# A nanobody and its interface with a Tuber NTPase-associated protein

The target is the NACHT-NTPase and P-loop NTPases N-terminal domain-containing protein from Tuber, possibly a single domain of it.

Target sequence: MPKQKPSSAKALYRAAASARFLAEDVRAALLICPQLPHVDEIIRGVDEIGGVLDGVLGGLRDGSEKEGLEREVVERCRRTLDAVVGVVDLFLEEEVEGY

Starting nanobody, numbered sequentially along the chain: EVQLVESGGGLVQTGDSLRLSCAASGSTFSKDIQAWFRQAPGKQRELVARVASDGDTRYADFAKVRFTISRDTAKQTVYLQMSSLRPEDTAVYYCAVLKRGEPYWGQGTQVTVSS

Predicted structure:
Amino acid sequence: MPKQKPSSAKALYRAAASARFLAEDVRAALLICPQLPHVDEIIRGVDEIGGVLDGVLGGLRDGSEKEGLEREVVERCRRTLDAVVGVVDLFLEEEVEGY
Amino acid sequence: EVQLVESGGGLVQTGDSLRLSCAASGSTFSKDIQAWFRQAPGKQRELVARVASDGDTRYADFAKVRFTISRDTAKQTVYLQMSSLRPEDTAVYYCAVLKRGEPYWGQGTQVTVSS
Repeated sequence: MPKQKPSSAKALYRAAASARFLAEDVRAALLICPQLPHVDEIIRGVDEIGGVLDGVLGGLRDGSEKEGLEREVVERCRRTLDAVVGVVDLFLEEEVEGY
Repeated sequence: EVQLVESGGGLVQTGDSLRLSCAASGSTFSKDIQAWFRQAPGKQRELVARVASDGDTRYADFAKVRFTISRDTAKQTVYLQMSSLRPEDTAVYYCAVLKRGEPYWGQGTQVTVSS
């Protein structure tokens, strides 16, 4: 059977692209808020996630195998980025409330 | 909702000055952080300057001498005064507002500096 891009592969591509955009947004937030503890290390981690997601996007474009592993990678990347957003949000709330 | 509209970009020569403006409706300047970013083709978006809610300003190293961020609270407008422009300043410049950990972006304004 010829190799095709099934609807699950398109959904994975959109999820990876969404996470890649989030990585840029998270990086920007960290740059705006440089007083966050360990911010340089966190920025490096976000940049590494961006690189991983770039690799996933490239592989999906090529039709490369490993959809199951790439799905798990994308989900972990997204969860990590969401956690960083939460840390920035809590830091900004502590500045306002003195916490 | 925060809406950001940049203006003031254009084609200028090396050594020129240029003032960018950002109309930032829906932002509360005393609570939110405003910033300028830039992105040259093929490069990562980079911070130029930001002004915190208390008015504290910070600049990237390349901008410390030549650029000034300011704001007019009454007009809800953020400015970037750029002087002594050089070709490496060529980029799309983006206004950003950080609100509750989330950045909001304008569509960007192109600045092109010819030699």

All structures and binding effects described here were predicted by computation, and none was measured in a laboratory.

## CDR2 and the target loop

With R58H, the binder was expected to bind more tightly than the starting design. In CDR2, R58 had rested against P34 in a target loop, and histidine kept that contact. A compact ring may suit the proline surface better than a long, flexible arginine does. This variant became the working design.

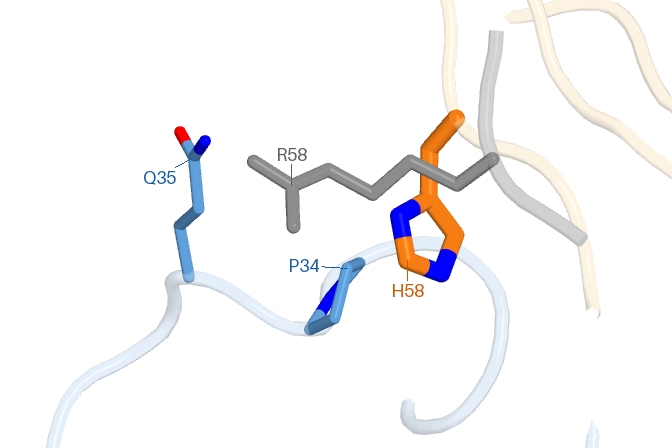
R58H beside target P34 and Q35, with the old side chain in gray, the new one in orange and target residues in blue. Dashes in these pictures mark polar contacts in a single prediction; the text goes by what most predictions agree on, which may be fewer bonds.

## CDR3 and the target helices

The L98M variant seemed, in the model, to bind far less strongly than the working design. L98 in CDR3 had fitted against a hydrophobic patch formed by target A29, I32 and L92, and with methionine no reliable complex emerged. Methionine is also hydrophobic, so the patch probably depended on leucine's branched shape as well. L98 stayed.

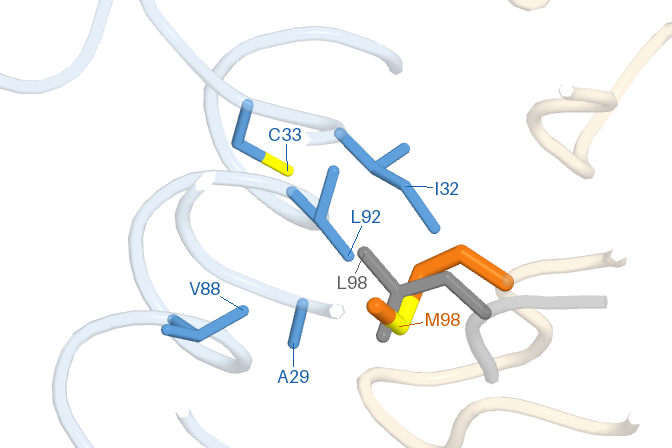
L98M among target A29, I32, C33, V88 and L92.

Given P103K, the binder was predicted to bind much worse. P103 in CDR3 had lain against target D25, but the lysine variant could not be placed with confidence. Lysine beside aspartate looks attractive on paper, yet proline also restrains the backbone, and that restraint may have mattered more than a possible charge pair. The mutation was dropped.

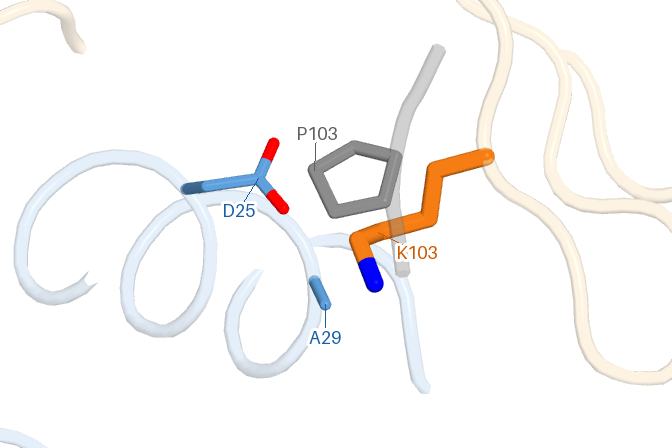
P103K near target D25 and A29.

The G101Y variant showed reduced predicted binding and was set aside. G101 in CDR3 had only grazed target A29, V85, V88, D89 and L92, whereas tyrosine packed against V85 and D89. Binder R100 gained a salt bridge to target D89, binder F37 met target L31, and binder R45 made a backbone hydrogen bond to target R27, while binder I33 lost target L92. These changes, mostly gains, did not explain the decline.

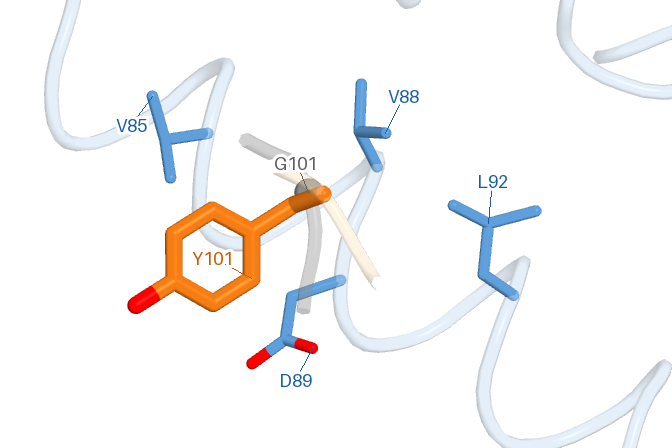
G101Y facing target V85, V88, D89 and L92.

For P103H, the computed verdict was much weaker binding. Proline's contact with target D25 again gave way to an uncertain complex. Histidine and lysine differ greatly in shape, so their shared outcome suggested that losing proline was the problem. P103 was retained.

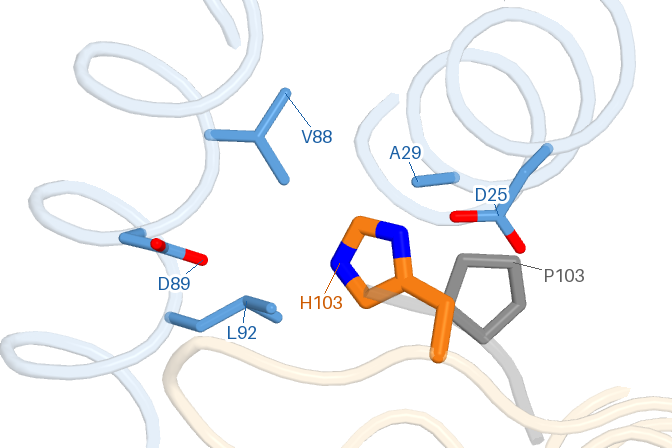
P103H with target D25, A29, V88, D89 and L92.

## CDR1 and the surroundings of target I32

R50W/L98K made the binder far looser than the working design in the prediction, and was discarded. R50 in CDR2 had packed against target I32 and hydrogen-bonded to its backbone, while binder L98 had covered target A29, I32 and L92. The variant had no dependable binding mode. Burying a charge at 98 or disturbing the hydrogen bond at 50 could each have been costly, and the pair did not separate them.

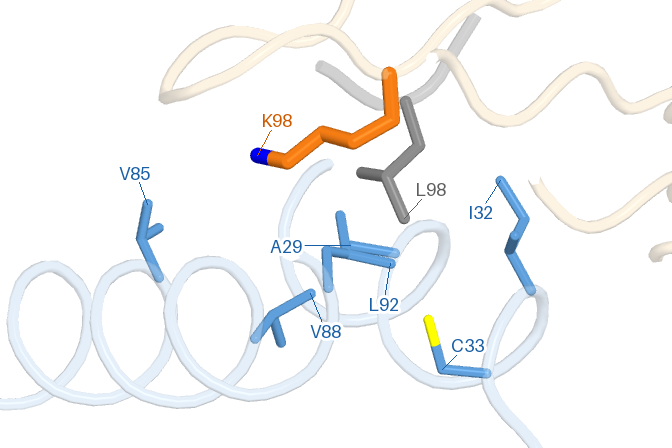
L98K, with the variant laid onto the earlier design's pose, near target A29, I32, C33, V85, V88 and L92.

With F29V, the binder was expected to hold the target more tightly. Neither residue at this CDR1 position made a lasting target contact. Elsewhere, binder F37 gained packing against target L31, and binder I33 lost it against target L92. The smaller side chain may have let CDR1 settle differently, an indirect effect. F29V joined R58H in the working design.

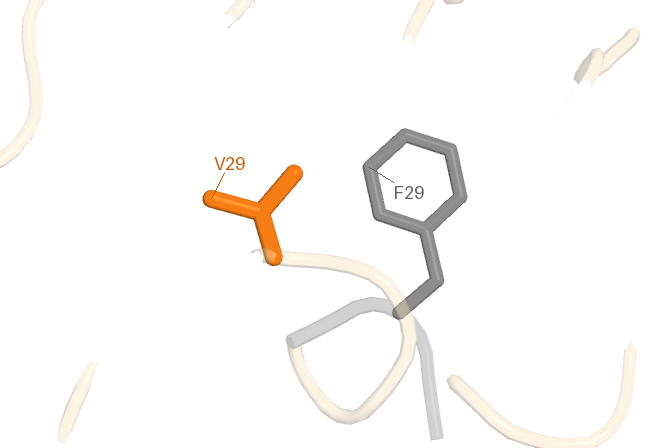
F29V, with the old binder laid onto the new pose and no target residue close enough to draw.

The A35P/E102D variant appeared to bind far less strongly when modelled. A35 in CDR1 had sat against target I32, and E102 in CDR3 had brushed target V85; afterwards, the binder's placement was unresolved. Proline removes a backbone hydrogen-bond donor and can distort a strand, but this variant could not assign blame to either mutation. Neither was kept.

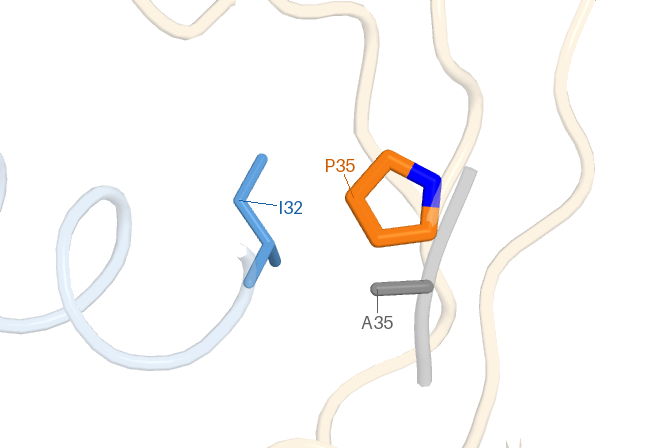
A35P next to target I32.

## Around target P34, D25 and V85

Given H58Y/P103K, the binder was predicted to bind much worse, and the pair was dropped. Binder H58 had touched target P34 and binder P103 had touched target D25, but the variant yielded no trustworthy complex. P103K alone had already caused a large predicted loss, so this said little about tyrosine at 58.

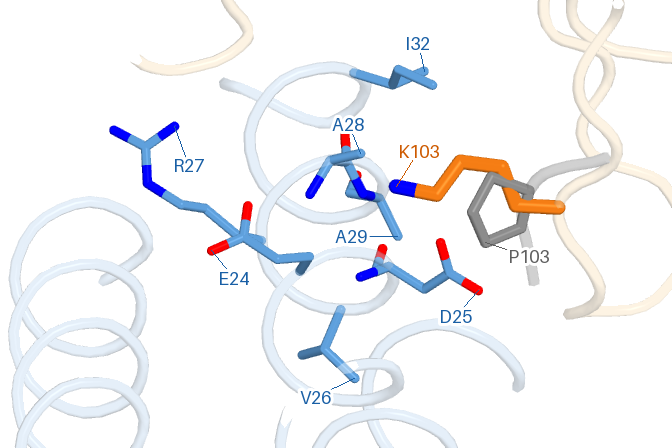
P103K, with the variant laid onto the earlier design's pose, beside target E24, D25, V26, R27, A28, A29 and I32.

The E102D variant showed sharply reduced predicted binding and was not adopted. Glutamate and aspartate both only skimmed target V85, so the contacts did not account for the loss. One possibility is that the shorter side chain held its charge less comfortably near that hydrophobic surface. The result also meant that A35P need not have caused the earlier decline with A35P/E102D.

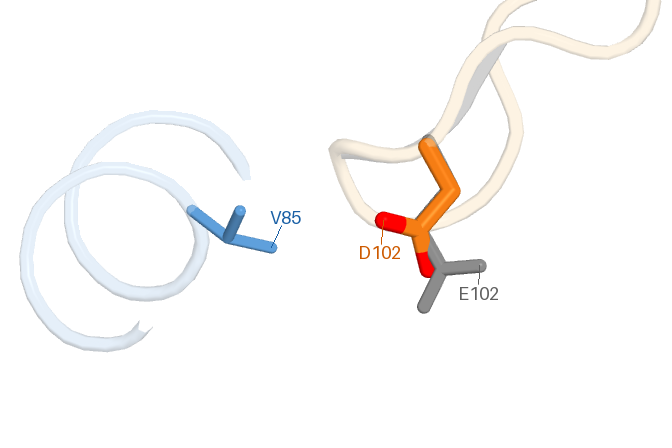
E102D beside target V85.

For K31R/L98I, the prediction came down to much weaker binding. K31 in CDR1 had lacked a stable partner, whereas arginine reached target V96, and binder I33 regained target L92. At binder position 98, however, isoleucine kept target I32 while losing A29 and L92. Thinner coverage of that patch may have outweighed the gains, although either mutation could have contributed. The working design stayed as it was.

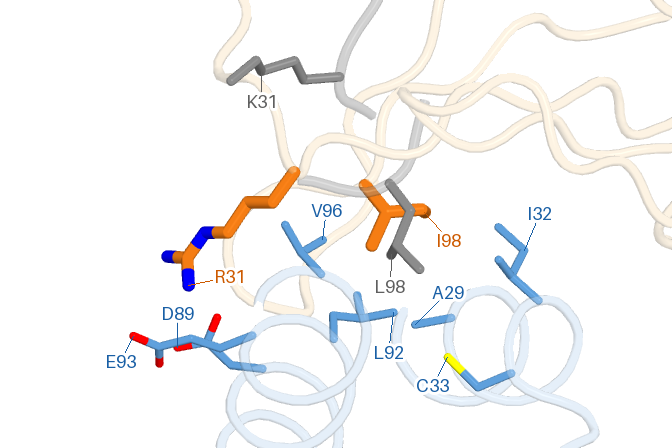
K31R/L98I with target A29, I32, C33, D89, L92, E93 and V96.

H58D/E102L was predicted to make a tighter binder than the working design. Aspartate at binder position 58 gave up the steady contact with target P34, while leucine at 102 turned a glancing touch on target V85 into real packing. Framework Q44 also gained a hydrogen bond to target E24. Replacing a charge with a hydrophobic side chain beside valine is a plausible explanation, but neither mutation was tested alone. Both entered the working design, alongside F29V.

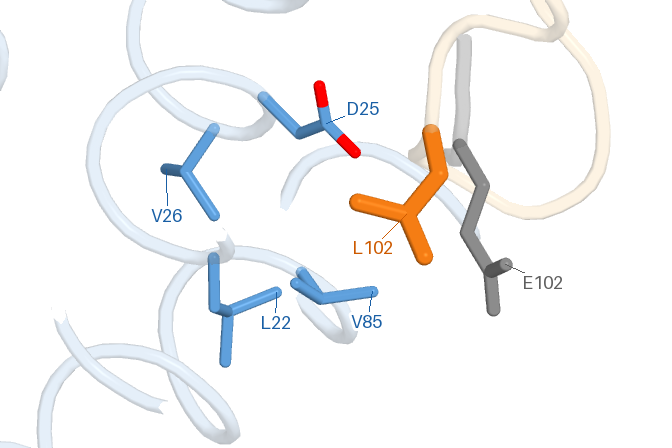
E102L among target L22, D25, V26 and V85.

With P103Y, the binder was expected to bind far less tightly. Where proline had packed against target D25, tyrosine left the model without a convincing complex. Lysine, histidine and tyrosine had now fared alike, consistent with a need for proline's rigidity, its small size or both. P103 stayed.

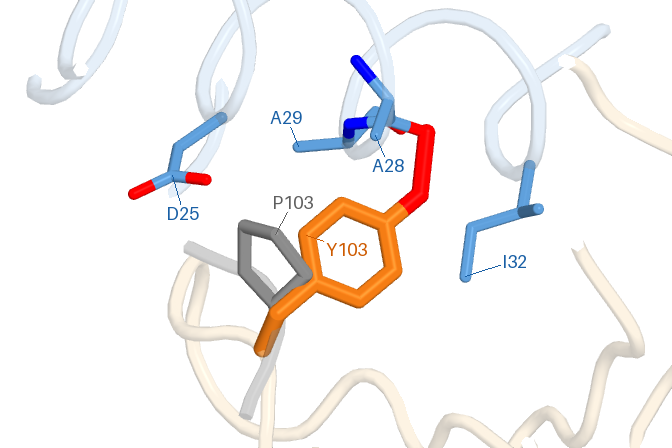
P103Y near target D25, A28, A29 and I32.

## Along CDR1 and CDR3

The Q34M variant seemed, by computation, to bind about as strongly as the working design. Neither glutamine nor methionine at this CDR1 position engaged the target steadily, although binder neighbours I33 and A35 both met target I32. Side chains alternate direction along a strand, so residue 34 probably pointed away. The mutation was not carried forward.

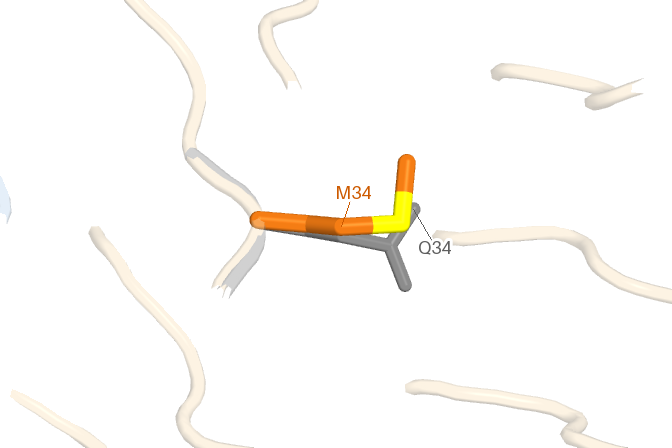
Q34M, with no target residue near enough to show.

Given T28D, the binder was predicted to bind much as before. This CDR1 position had no persistent target contact with either side chain, so the added negative charge presumably found little to attract or repel. T28 was kept.

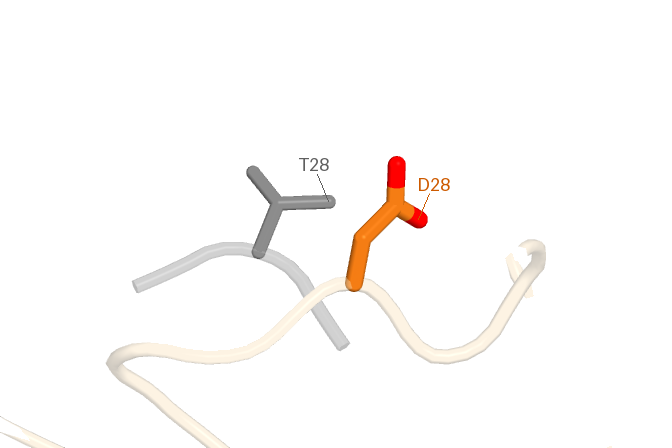
T28D, with no target residue within drawing range.

The L98I variant showed reduced binding in the model and was set aside. This time isoleucine touched target A29, I32 and L92, just as leucine had, so the contact partners alone did not explain the loss. Isoleucine branches closer to the backbone and may have fitted the same surface less well. Together with L98M, this suggested that shape mattered here as well as hydrophobicity.

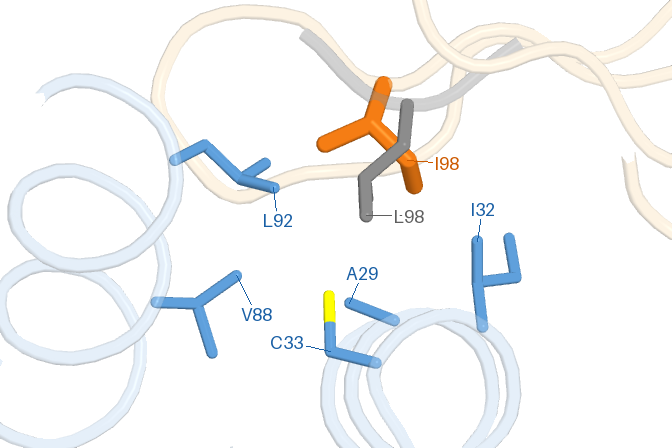
L98I among target A29, I32, C33, V88 and L92.

For G101K, the upshot was about the same predicted binding. Lysine replaced glycine's light touches with packing against target V85 and D89. Binder R100 formed a salt bridge with target D89, and binder L102 reached target L22 and V26. Losing glycine's backbone freedom may have offset these gains, with flexible lysine easier to accommodate than the earlier tyrosine. G101 remained.

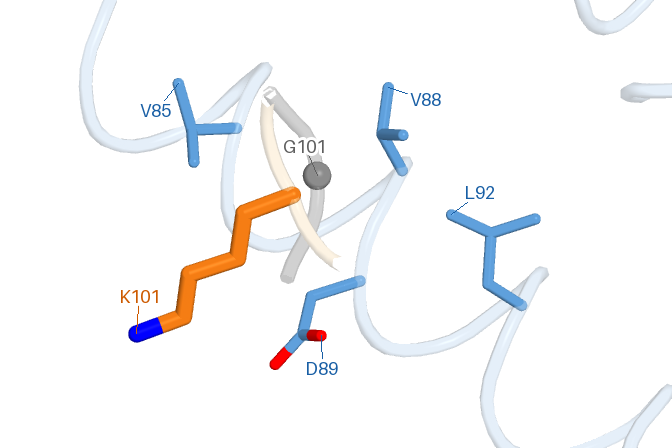
G101K facing target V85, V88, D89 and L92.

T28D/K99R left the binder neither tighter nor looser in the prediction. Position 28 in CDR1 and position 99 in CDR3 made no sustained target contact before or after. This agreed with T28D alone, and with the conservative nature of a lysine-to-arginine swap. Neither mutation was adopted.

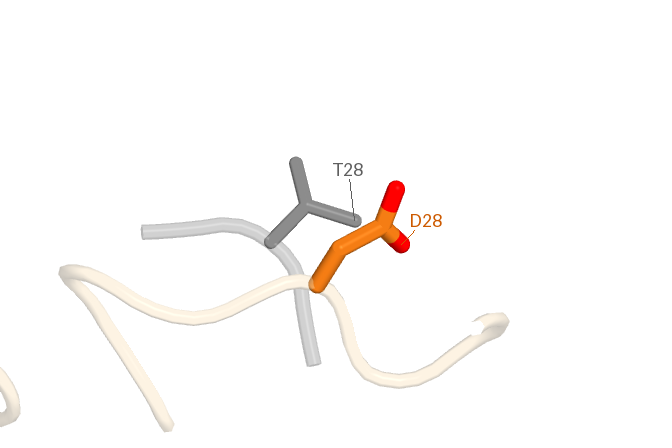
T28D from the T28D/K99R variant, with no target residue close enough to draw.

## The whole interface

The best design of the series carried F29V/R58D/E102L relative to the start, with position 58 having passed through histidine. It was predicted to bind far better than the starting nanobody, and its interface was modelled with confidence.

Final sequence: EVQLVESGGGLVQTGDSLRLSCAASGSTVSKDIQAWFRQAPGKQRELVARVASDGDTDYADFAKVRFTISRDTAKQTVYLQMSSLRPEDTAVYYCAVLKRGLPYWGQGTQVTVSS

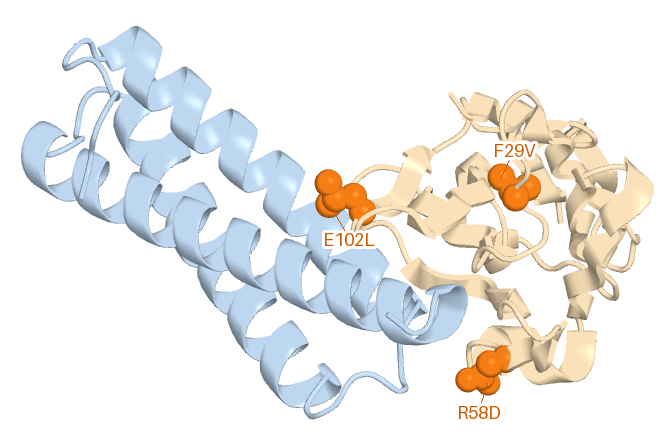
The final complex, with the target in pale blue, the binder in pale orange and the side chains that differ from the start as orange spheres.

The predictions favored a binder that surrounded target I32 with close hydrophobic packing. Binder I33, A35, F37 and L98 all met that residue, with F37 also covering target A28 and L31, and binder L47 adding to the L31 contact. Polar groups complemented this core. Binder R50 hydrogen-bonded to the backbone of target I32 and lay against target P34, binder W105 bonded to target D25 while packing against target A28, and binder Q44 bonded to target E24 while resting against target R27. These supporting roles were read from the modelled structure, since of those binder residues only L98 was mutated alone.

The clearest preferences lay in the binder's CDR3: leucine at 98 for the patch of target A29, I32 and L92, proline at 103 against target D25, and probably a hydrophobic residue such as leucine at 102 beside target V85. Glycine or lysine served at binder position 101, and valine was favored over phenylalanine at 29. The binder did not need to touch target P34 from position 58, and the mutations tried at its positions 28, 34 and 99 made little difference.

The predictions argued against replacing binder L98, even with a similar hydrophobic residue, and against larger side chains at 103, aspartate at 102 or tyrosine at 101. They favored preserving the fit of CDR3 over simply adding contacts.